Student: The target is a MarR family DNA-binding transcriptional regulator from Actinomycetes, with this sequence: MSNDAGRARMEADVLAAVVRMIAGAVLYSHEVAEKIGLGPSDTQFLTLLEVHGPLTPGRLADLSGLRTGTVTGVLDRLERAGYVRRERSAEDRRKVIVSRAEERIAADMGAFYGSKGAGLMELLGRYDDAELAIVADFATRLAQP

The starting design is a 63-residue minibinder: MRKFSPEQKEIFREAYEVIDKSPSPELARLLRAIIKFAYENADDEDKKALAFELLQGYLYFFR

Modelled complex:
Amino acid sequence: MSNDAGRARMEADVLAAVVRMIAGAVLYSHEVAEKIGLGPSDTQFLTLLEVHGPLTPGRLADLSGLRTGTVTGVLDRLERAGYVRRERSAEDRRKVIVSRAEERIAADMGAFYGSKGAGLMELLGRYDDAELAIVADFATRLAQP
Amino acid sequence: MRKFSPEQKEIFREAYEVIDKSPSPELARLLRAIIKFAYENADDEDKKALAFELLQGYLYFFR
Repeated sequence: MSNDAGRARMEADVLAAVVRMIAGAVLYSHEVAEKIGLGPSDTQFLTLLEVHGPLTPGRLADLSGLRTGTVTGVLDRLERAGYVRRERSAEDRRKVIVSRAEERIAADMGAFYGSKGAGLMELLGRYDDAELAIVADFATRLAQP
Repeated sequence: MRKFSPEQKEIFREAYEVIDKSPSPELARLLRAIIKFAYENADDEDKKALAFELLQGYLYFFR
């Protein structure tokens, strides 16, 4: 196997596949959200809280670029649906902190990802132990910040 | 009227850094298209939300 041309082609294939995987995951998350009555801004807030941890409404406004009234509307919808909680900050009790209600999110959205997980498990079954160790190493390193 | 927050502008800066360093022309073209889409739809909160979620997804893996 040619080290130059063959390697470059394989690297390009892996990168293209990863690019497509990321797009698919994001688009599917919005499809799931739509099925349970959430819009893109609602979904964005859940993502921001996942990435940054608990945030104030002001930080959510800054990160999302949304106007104050819109932020309030998104938070009210998410809290009413049970997907976020508003609590006093441990560091400054004058501040309200918004966090994800992980149990409720998993309960309402988990089934949509269950069939994806089953398909993934079937795919993994096509690899022997040595091959799977390589896949696991790659996926683990890719998922690290 | 604010089109993009300082945090969103930082996401753009990081995306351009990935574009400049990317070995994948496909990734570079896609990131440029998402950024363009965000600018063209700066007044549409839902389209902006999607654009930034896509950018954040790519930055998570490629920054």

How does it sit on the target?

Tutor: Every structure and outcome here is a computed prediction, with no laboratory measurement behind it. The binder's third helix supplies most of the interface. Its L54, Y58, F61 and F62 cover a hydrophobic patch that includes target V19, I22 and V26, while its D46 and E53 hydrogen-bond to polar side chains. The second helix touches target V19, and binder S5, E7 and Q8 meet the target between R59 and S64.

Student: What does L54V do in the third helix?

Tutor: Computed binding goes down. Leucine rests against target V26, and with valine the binder has no reliable placement. The shorter, beta-branched side chain may reach less well or suit the helix less.

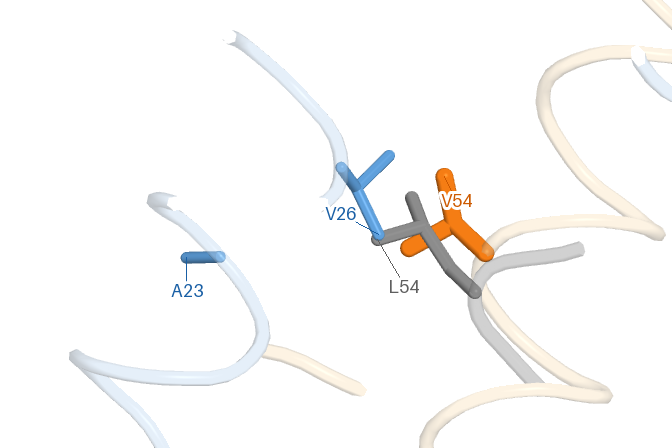
L54V beside target A23 and V26, with the old side chain gray, the new one orange and target residues blue. Each close-up shows one of several predicted models, with close polar atoms joined by dashes; the discussion ignores those that don't recur across predictions.

Student: And Q8D, in the first helix?

Tutor: The calculation disfavors it. Glutamine hydrogen-bonds to the backbone of target S64. Aspartate is shorter and lacks the amide donor, which could matter, though this candidate's position is too uncertain to tell.

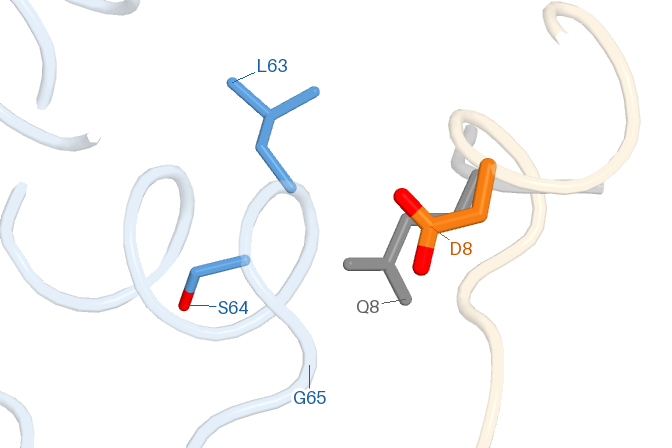
Q8D with target L63, S64 and G65.

Student: What about S5F, in the loop before that helix?

Tutor: It is disfavored too. Serine hydrogen-bonds to the backbone of target D62, which a phenyl ring cannot do. That may be the cause, but no dependable arrangement of the complex emerges.

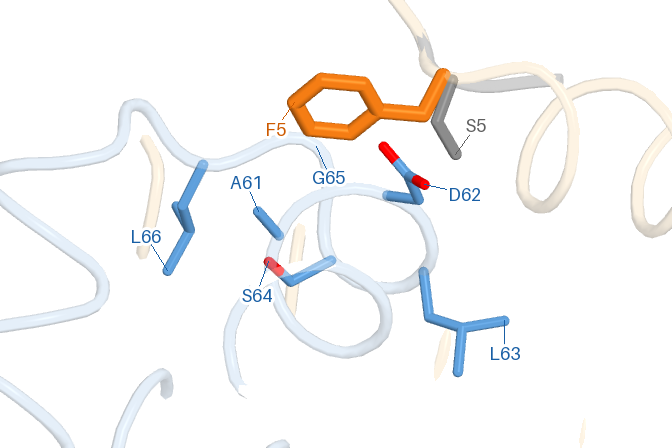
S5F laid onto the earlier design's pose, with target A61 through L66.

Student: How does L30Q fare in the second helix?

Tutor: Computed binding goes up sharply, and this candidate becomes the parent sequence. Leucine only grazes target V19, whereas glutamine settles against it. Perhaps its methylenes cover the valine while its amide tolerates water, though that contact alone hardly explains so large a gain.

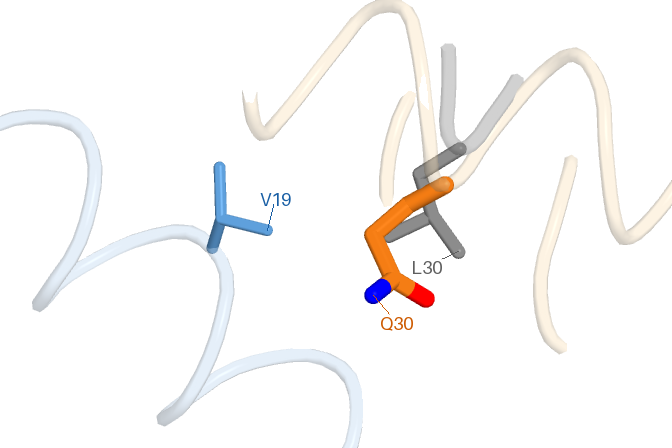
L30Q next to target V19.

Student: Back in the third helix, what happens with L50S?

Tutor: It is strongly disfavored. Leucine lies against target L27 and H30, while serine merely brushes target H30 and P40. Binder Y60 also loses its hydrogen bond to the target's A143 backbone. Serine probably offers too little nonpolar surface here.

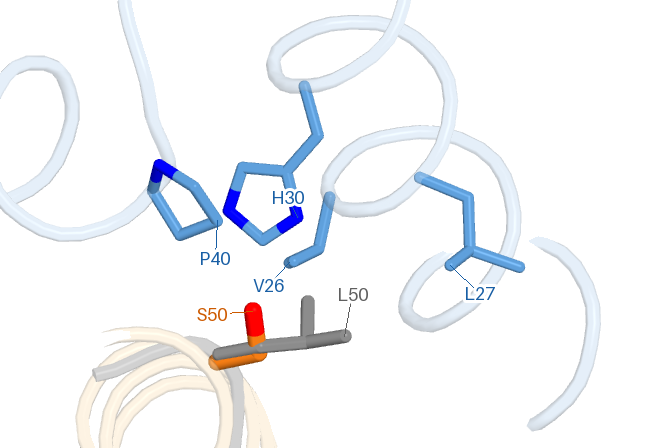
L50S among target V26, L27, H30 and P40.

Student: And L50W?

Tutor: Computed binding falls steeply. Leucine's fit against target L27 and H30 gives way to a complex that cannot be modelled with confidence. Taken with serine, this suggests the site needs a hydrophobic side chain of moderate size.

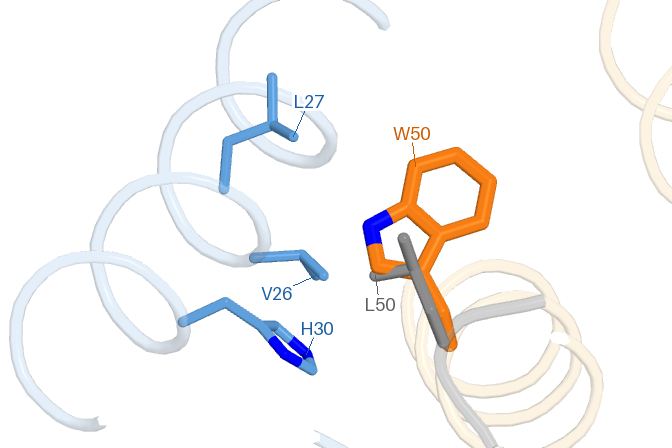
L50W with target V26, L27 and H30.

Student: What does F62W do near the end of that helix?

Tutor: The calculation strongly disfavors it. Phenylalanine contacts target V18, V19 and I22, and tryptophan loses V19. The larger ring presumably matches this aliphatic surface less closely.

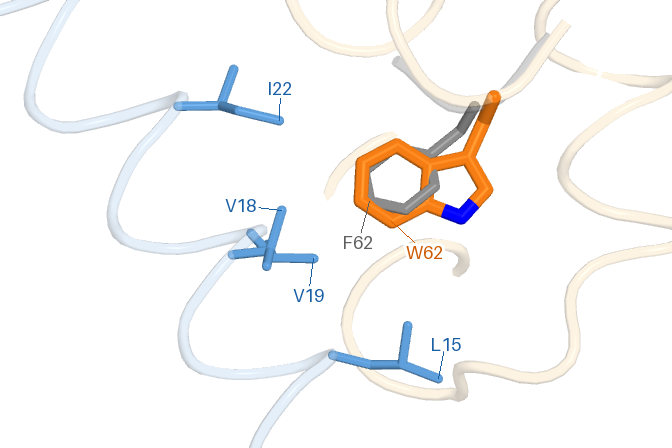
F62W beside target L15, V18, V19 and I22.

Student: And E45D, near the helix's beginning?

Tutor: This edit is favored and joins L30Q in the parent sequence. Both acids lean on target L66, so the contacts do not explain the advantage of the shorter one.

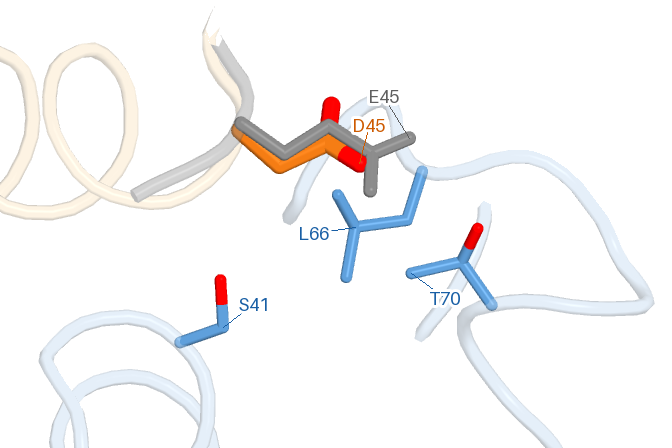
E45D with target S41, L66 and T70.

Student: What about D46Q next door?

Tutor: Computed binding is about the same, and D46 stays. Either residue sits against target P40 and hydrogen-bonds to both the backbone and side chain of target S41. Those bonds seem not to require a negative charge.

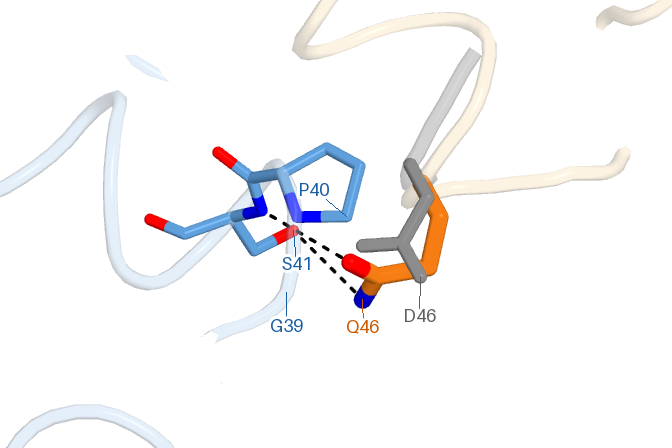
D46Q near target G39, P40 and S41.

Student: How does G57I fare, further along the third helix?

Tutor: It is heavily disfavored. Glycine makes only faint contact with target I22, and isoleucine leaves the binder's placement unresolved. A bulky, branched side chain may keep the helix from approaching closely.

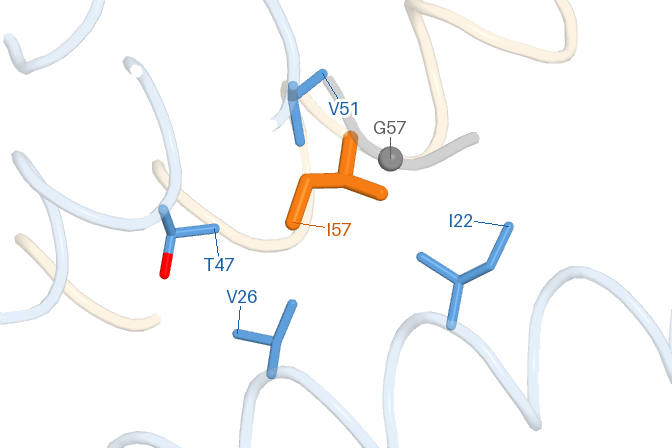
G57I with target I22, V26, T47 and V51.

Student: Returning to the first helix, what does Q8Y do?

Tutor: Computed binding drops a long way. Tyrosine lies against target S64 and G65 but loses glutamine's backbone hydrogen bond. Binder E7 also loses its salt bridge to target R59, although binder D45 gains packing and a hydrogen bond with target T70. Both replacements of Q8 suggest that its amide and reach matter.

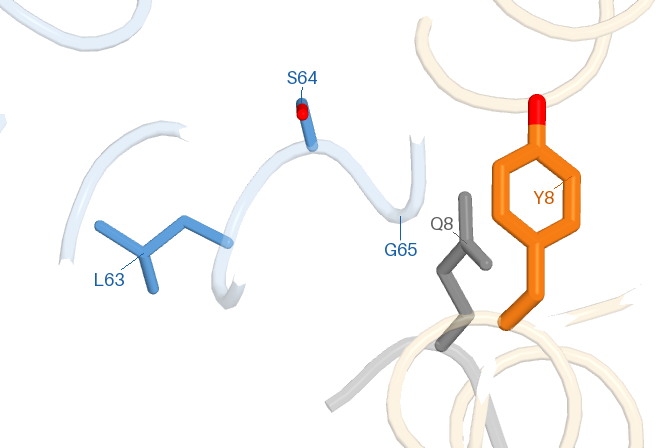
Q8Y beside target L63, S64 and G65.

Student: And E53D, in the middle of the third helix?

Tutor: The calculation favors it, so the parent sequence now carries L30Q+E45D+E53D. Like glutamate, aspartate hydrogen-bonds to target H30 and T47 and nestles against Q44 and T47. A shorter side chain might give up less freedom in making those bonds, but the contacts themselves show no reason for the gain.

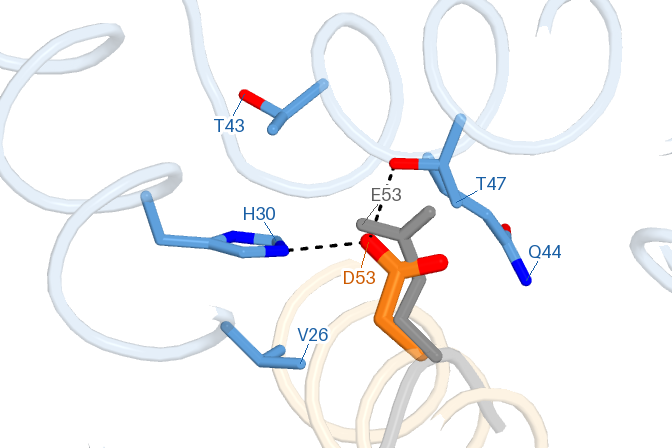
E53D among target V26, H30, T43, Q44 and T47.

Student: What happens with G57A?

Tutor: Computed binding holds level, and glycine is kept. Alanine retains the light touch on target I22 and adds one on V26. There appears to be room for a methyl group, without any clear benefit.

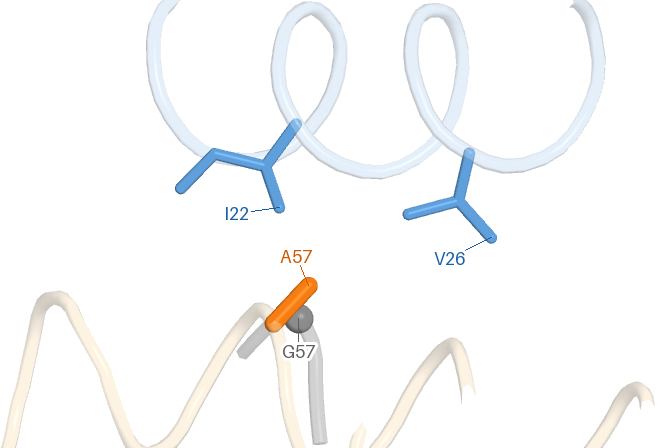
G57A with target I22 and V26.

Student: What about P23D, in the loop before the second helix?

Tutor: The calculation is indifferent, so proline remains. It skims target L15, while aspartate makes no lasting contact with the target. That marginal touch probably contributes little.

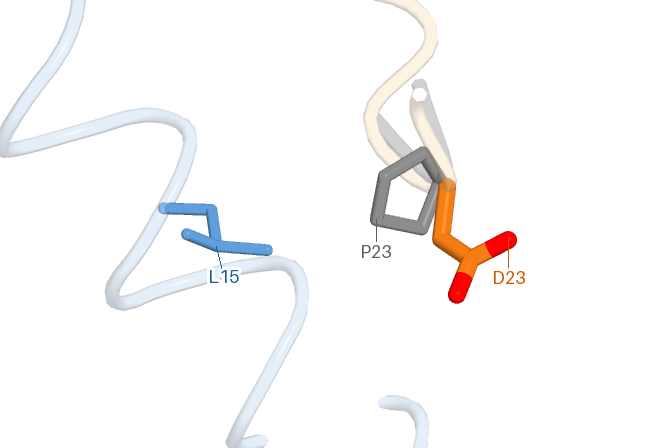
P23D near target L15.

Student: And Y58L, in the third helix?

Tutor: Computed binding hardly moves, and the edit is not adopted. Leucine keeps tyrosine's packing against target V19 and I22 but loses its hydrogen bond to the V19 backbone. Meanwhile, binder L54 gains contact with target L27. Either the bond is dispensable or the added packing may offset its loss.

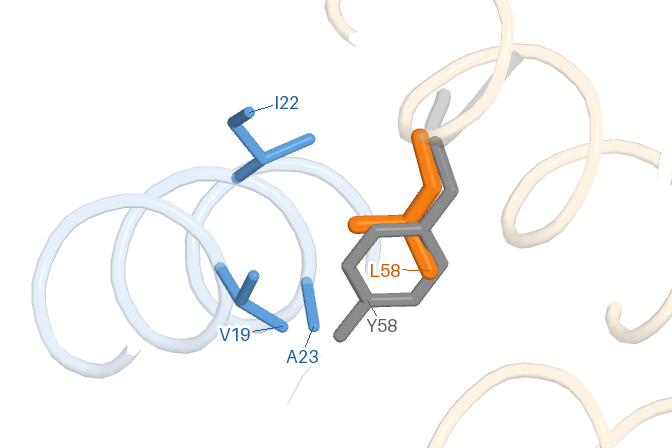
Y58L beside target V19, I22 and A23.

Student: What does E10K do in the first helix?

Tutor: It is neither favored nor disfavored, leaving the parent sequence as it is. Neither residue consistently meets the target, which likely explains why reversing the charge matters so little.

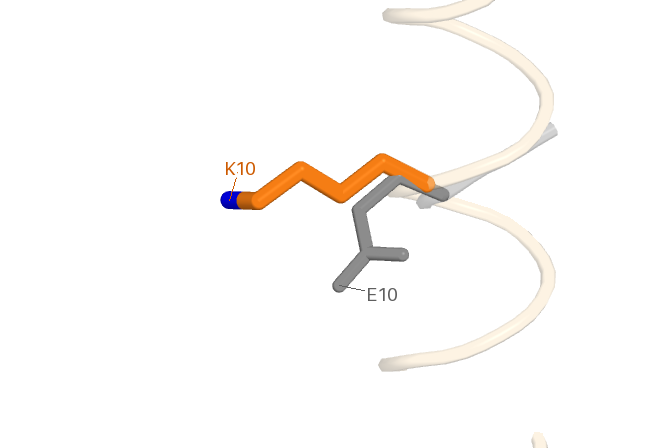
E10K, with no target residue close enough to be drawn.

Student: How does Y60R fare in the third helix?

Tutor: It comes out about even in the calculation, and tyrosine stays. The hydrogen bond to the target's A143 backbone gives way to arginine resting on target V51. Binder Q56 also gains V51 and binder L54 gains target L27, while binder F62 loses target V18. These changes may roughly cancel.

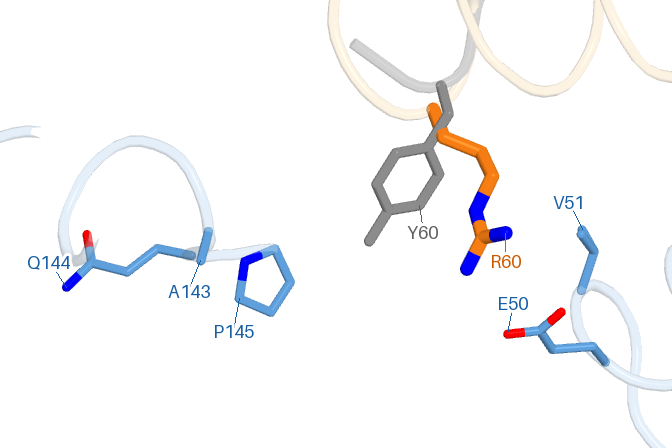
Y60R with target E50, V51 and A143 through P145.

Student: And G57M?

Tutor: Computed binding goes down, so glycine remains. Methionine presses against target V26, where glycine only grazes I22, yet the new contact brings no net benefit. Space seems limited: alanine fits, and flexible methionine may be less disruptive than branched isoleucine.

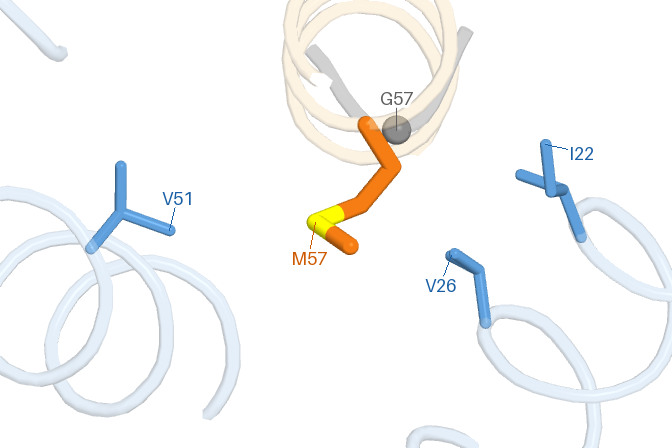
G57M among target I22, V26 and V51.

Student: Which design comes out best overall?

Tutor: The one carrying L30Q+E45D+E53D is strongly favored over the start, and its interface is predicted with confidence. Its sequence is: MRKFSPEQKEIFREAYEVIDKSPSPELARQLRAIIKFAYENADDDDKKALAFDLLQGYLYFFR

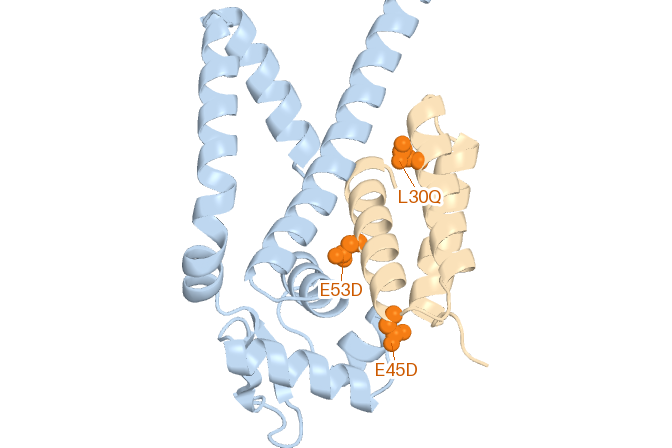
The whole final complex, with the target pale blue, the binder pale orange and side chains that differ from the start as orange spheres.

Student: So what does this target want from a binder?

Tutor: The predictions favor a helix that lays well-sized hydrophobic side chains along the target from V18 to H30. On the binder, that means leucine at 50 and 54, phenylalanine at 62, tyrosine or leucine at 58, and glycine or alanine at 57. Binder F61 also covers target I22 and L142, though no edit tests it.

Around that core, they favor specific polar binder residues: aspartate at 53 for target H30 and T47, aspartate or glutamine at 46 for target S41, and aspartate at 45 beside target L66. Glutamine at 30, against target V19, brings the largest predicted gain. Binder S5 and Q8 supply hydrogen bonds to the target's backbone, with E7 pairing with target R59.

Binder positions 10, 23 and 60 tolerate the edits tried. The predictions argue against shrinking L50 or L54, putting tryptophan at 50 or 62, crowding 57 with a large side chain, or giving up the hydrogen bonds made by S5 and Q8.